# Pairing a minibinder with a strand of LldG/LldF

A tryptophan projects from a helix of the target, L-lactate dehydrogenase complex protein LldG/LldF, beside a strand whose backbone is available for pairing. An 87-residue minibinder was varied against this site. All structures and binding effects described here were computed, and none was measured.

Target sequence: MSARDRILSRIRRATAQGRDEAERREGVRARLAAAGRQTAPTPAGARTPPEAHLAQFEDKLRAVDATVSHVPRLADLPAALAHELRARNLPPSLRMGEEPAFAALDWAGLEVSRGPGRLEEPAALSRAWFGVAETGTLALLSGPDNPVTLTFLAETHFVALRRADILPGLDELWAALRASGRDARTVNLVTGPSRSADIGQVLQLGAHGPVALHVFVIDD

Starting binder: DRLTINHVIGGKAFKDGLPDYTAQIVIEKDGDDVTVTVKTSNPPKEIEKTFTKVSADYVIDVKVTYDKVKVTIIDEDGKVFEVTLDN

In the starting model, the binder's first strand ran along the target's, with binder T4, N6, V8 and the following loop residue G10 making backbone hydrogen bonds across target R185 to T191. Binder I5 rested against the tryptophan, W174. In the binder's loops, K12 formed a salt bridge with target D65, and D20 hydrogen-bonded to target S194 and the backbone of R195. All mutations were in the binder, each round building on the best design so far.

## Round 1: D32→R

D32→R scored about level with the starting design and was not kept. Neither aspartate nor arginine made lasting contact with the target from this loop, which probably explains why reversing the charge mattered so little. The binder shifted, bringing its I5 onto target L189 and taking its L3 off target R185.

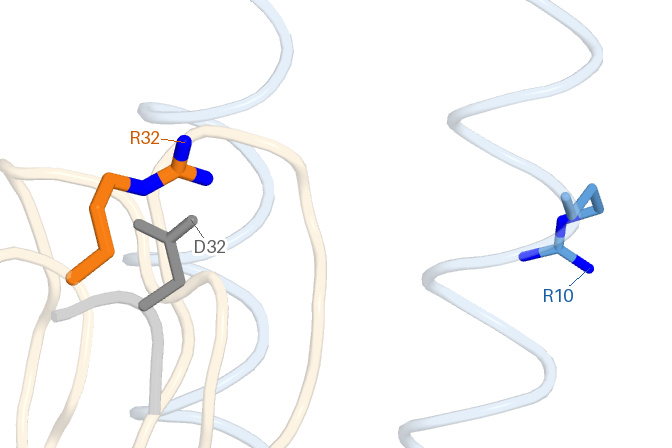
D32→R near target R10, with the old side chain gray, the new one orange and the target blue. In every panel, a dashed line is a polar contact in that particular model; some don't hold up in repeat predictions, and the text doesn't count them.

## Round 2: N6→L

The N6→L variant was predicted to bind far more weakly than the start. In the middle of the paired strand, N6 had made backbone hydrogen bonds to target V187 and L189, bonded to N188 and leaned on I199. With leucine, the binder could not be placed reliably. Leucine is similar in size but lacks the amide, suggesting that the polar link to N188 mattered.

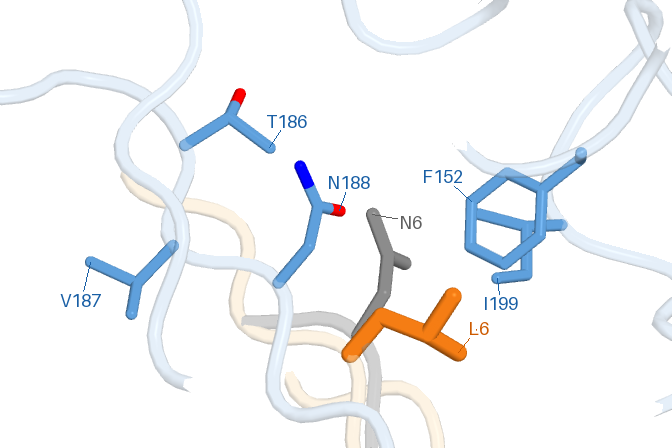
N6→L laid onto the earlier pose, with target F152, T186, V187, N188 and I199.

## Round 3: R2→K

R2→K scored below the start and was dropped. The arginine, early in the first strand, had only grazed target R185, yet the lysine variant had no dependable pose. The charge was conserved, and so faint a contact does not explain the loss.

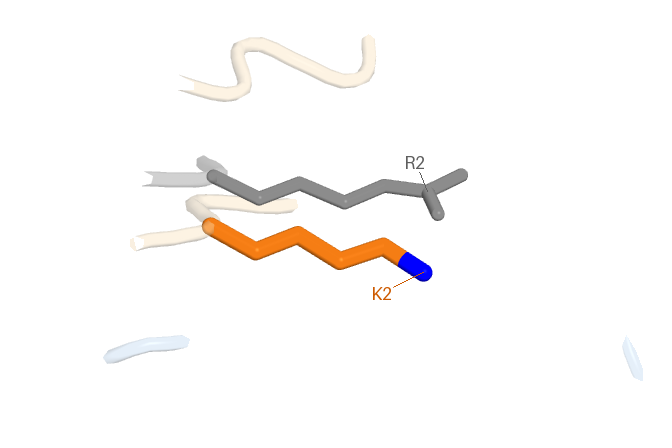
R2→K, with no target residue close enough to draw.

## Round 4: T22→Y + I74→L

Together, T22→Y + I74→L were predicted to destabilize the complex, so the start remained the best design so far. T22, in the second strand, had brushed target S196 and D198, while I74, in the sixth, lay against target R31 and L32. The variant's placement was uncertain. A bulky tyrosine might crowd the interface, or leucine's different branching might fit poorly, but neither change was tested alone.

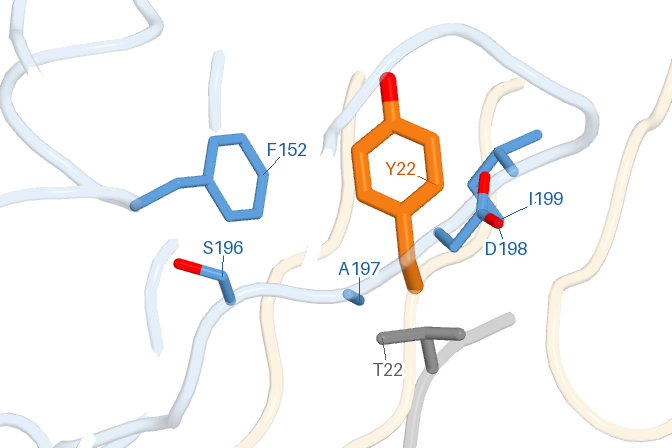
T22→Y with target F152, S196, A197, D198 and I199.

## Round 5: V8→F + A13→V

With V8→F + A13→V, the binder was predicted to bind more tightly than the start, and both mutations were carried forward. F8 kept valine's backbone bonds to target L189 and T191 and its packing against F152 and I199, while also reaching P193 and S194. In the next loop, V13 settled against target V64 and T191, which alanine had only skimmed.

The pose adjusted, costing the packing of binder N6 on target I199 and binder I9 on target T191. The larger nonpolar side chains plausibly filled spare room, though their contributions cannot be separated.

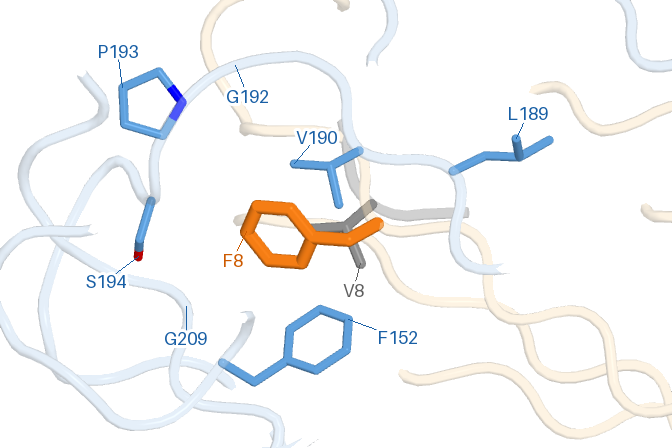
V8→F with target F152, L189, V190, G192, P193, S194 and G209.

## Round 6: L3→Q

L3→Q was predicted to be severely damaging relative to the new best design. The first-strand leucine had rested on target R185, whose long aliphatic stem can support a nonpolar neighbour. Glutamine left no trustworthy model of the complex, perhaps because its amide is harder to shield from water.

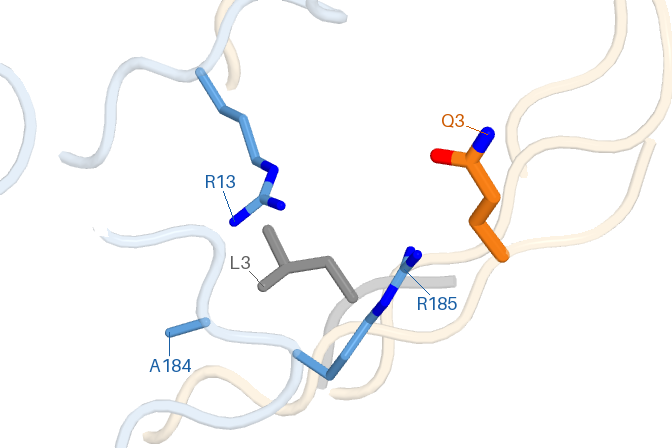
L3→Q laid onto the earlier pose, with target R13, A184 and R185.

## Round 7: D1→I

D1→I scored far below the best design so far. In that design, the aspartate at the start of the first strand formed a salt bridge with target R185. Isoleucine cannot make that pairing, and the variant found no convincing position on the target. The charge may have helped hold down the strand's end.

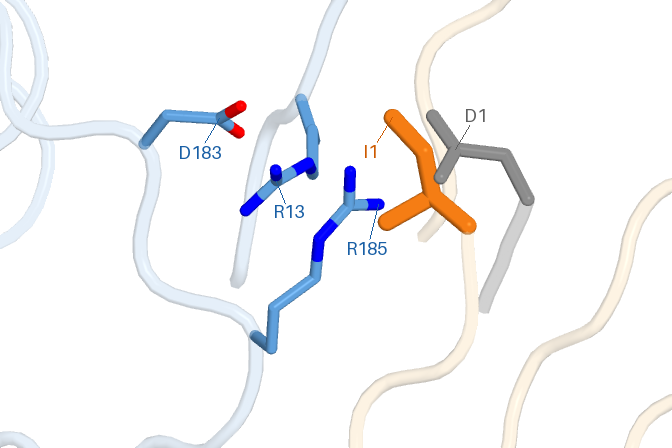
D1→I laid onto the earlier pose, with target R13, D183 and R185.

## Round 8: N6→W

N6→W was predicted to destabilize the complex greatly and was discarded. Asparagine had retained its backbone bonds to target V187 and L189 and its hydrogen bond to N188, whereas tryptophan gave no reliable arrangement. Bulk may have contributed, but since the smaller leucine also fared badly, loss of the compact amide is the simpler shared explanation.

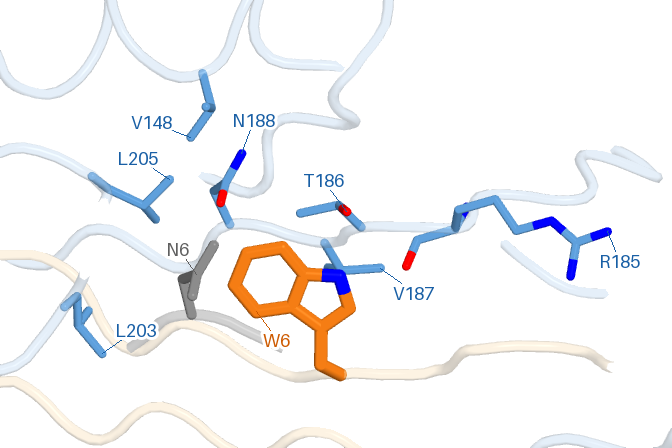
N6→W laid onto the earlier pose, with target V148, R185, T186, V187, N188, L203 and L205.

## Round 9: T40→I

T40→I was predicted to be advantageous and joined F8 and V13 in the best design so far. Threonine, in the third strand, had lightly touched target V202, and isoleucine made no persistent target contact. As the binder moved, its I5 gained packing on target L189 and its H7 a hydrogen bond to target T191, while its L3 eased off target R185. Any benefit was probably indirect, perhaps through the packing of the binder's own sheet.

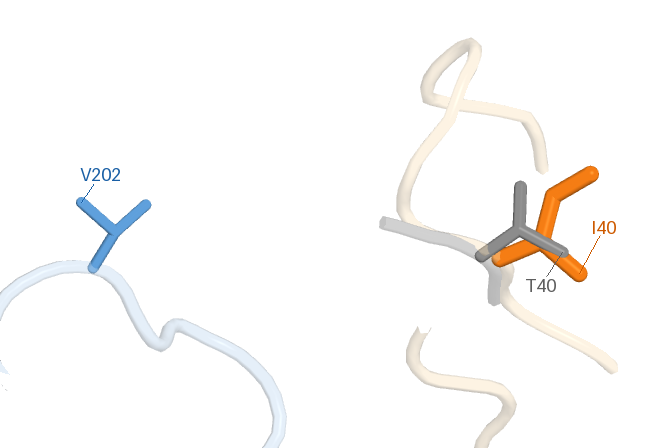
T40→I with target V202.

## Round 10: D61→Q

The D61→Q variant was predicted to bind more weakly than the best design so far. D61, in the fifth strand, sat close to target D171, an apparently unfavorable meeting of negative charges. Glutamine removed that repulsion but, in a shifted pose, made only glancing contact with target G36, D171 and W174. These contacts do not account for the decline.

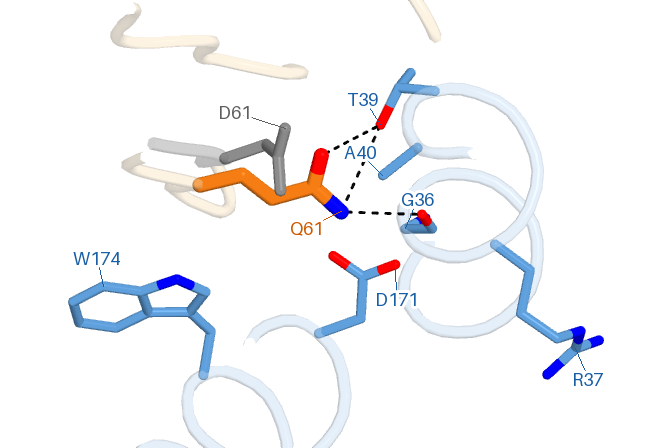
D61→Q with target G36, R37, T39, A40, D171 and W174.

## Round 11: L3→E

L3→E scored far below the best design so far. By then leucine only brushed target A184, R185 and V187, yet with glutamate the binder's position became unreliable, despite the nearby arginine. Taken with the glutamine result, this suggests a need for hydrophobic character here, possibly for the binder's own fold as much as for the interface.

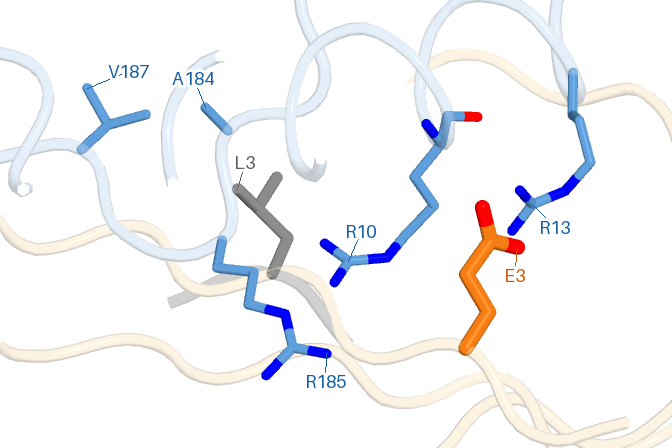
L3→E laid onto the earlier pose, with target R10, R13, A184, R185 and V187.

## Round 12: K39→R + D61→E

The pair K39→R + D61→E was predicted to be highly damaging, and neither was kept. Position 39, in the third strand, had no lasting target contact with either side chain. The pose changed, but E61 stayed near target D171, as aspartate had. The longer acid may have aggravated the repulsion, although an indirect effect of R39 cannot be excluded.

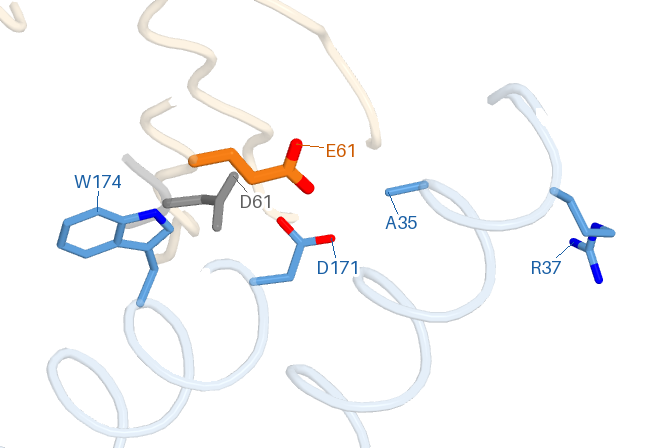
D61→E with target A35, R37, D171 and W174.

## Round 13: I60→P

I60→P was predicted to stabilize the complex relative to the best design so far, and it was retained. Isoleucine had grazed target W174 and R178, and proline touched W174 and L177 just as lightly. In the adjusted pose, however, binder D61 came to rest against W174. Proline lacks a backbone NH and often disrupts strands, but here its rigidity may have shaped the fifth strand to suit the target helix.

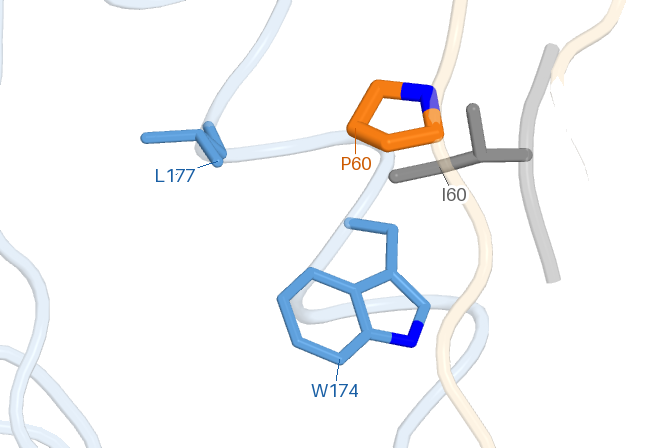
I60→P with target W174 and L177.

## Round 14: V62→R + E76→D

V62→R + E76→D scored below the proline design and was set aside. V62, in the fifth strand, had both lain against target W174 and hydrogen-bonded to it through its backbone; arginine kept only the packing. Loop position 76 had no stable target contact before or after.

As the binder shifted, its F8 traded target S194 for N188 and its D20 gained target S196, while its L3 left target L177 and its D61 left W174. A poorer fit along the helix is a reasonable reading, though the mutations were not separated.

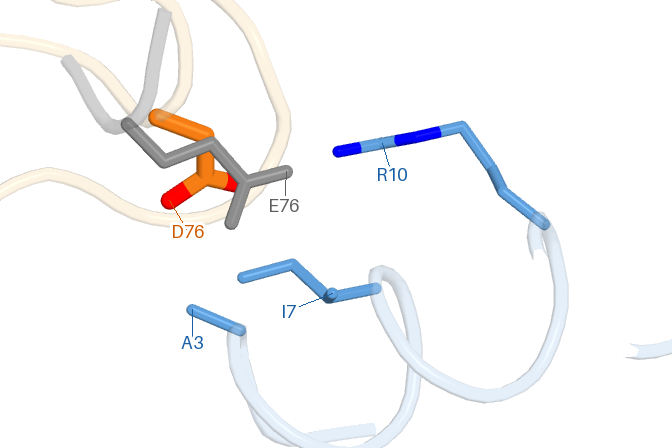
E76→D with target A3, I7 and R10, the old binder laid onto the new pose.

## Round 15: I74→V

I74→V was predicted to be tolerated, with no clear change, and the best design so far stood. This sixth-strand position had touched the target at the start but no longer did so consistently, and valine did not either, although the pose moved. Trimming a carbon there presumably cost little.

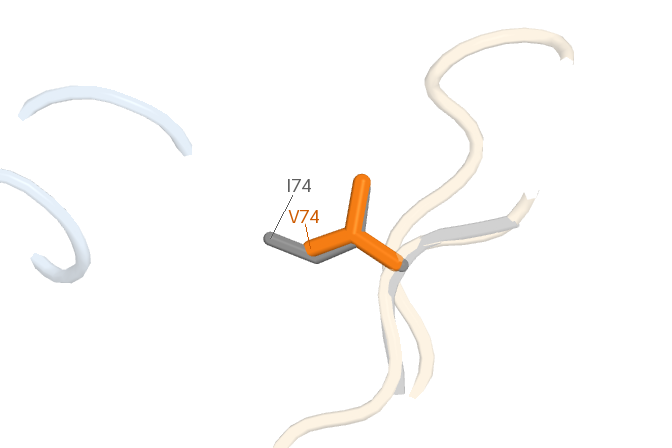
I74→V, the old binder laid onto the new pose, with no target residue close enough to draw.

## What this target wants from a binder

The best design overall came from round 13 and carried V8→F + A13→V + T40→I + I60→P. It was predicted to bind far more tightly than the start, with a confidently modelled interface.

Final binder: DRLTINHFIGGKVFKDGLPDYTAQIVIEKDGDDVTVTVKISNPPKEIEKTFTKVSADYVPDVKVTYDKVKVTIIDEDGKVFEVTLDN

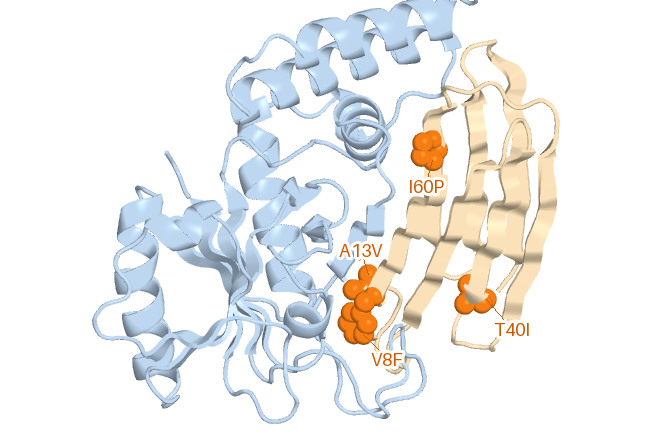
The final complex, with the target pale blue, the binder pale orange and side chains that differ from the start as orange spheres.

The predictions favored a binder strand paired with target R185 to T191. Along it, they preferred an acidic residue at binder position 1, a nonpolar one at 3 and asparagine at 6 for target N188, supported by binder I5 against target W174 and L189 and binder H7 bonded to target T191. An aromatic at 8, against target F152 and P193, and valine at 13, against target V64, were favored as a pair.

The binder's fifth strand met the helix, with V62 on target W174 and V59 on target R178. Around this core, binder K12, D57 and K63 formed salt bridges with target D65, R178 and D171, respectively, and binder D20 bonded to target S194, though these four were never varied. I40 and P60 seemed to help indirectly.

The predictions argued against polar side chains at binder position 3, hydrophobic replacements at 1 or 6, and lysine at 2. Arginine at 62 was disfavored only as part of a pair. They also favored leaving binder D61 in place, despite its nearness to target D171.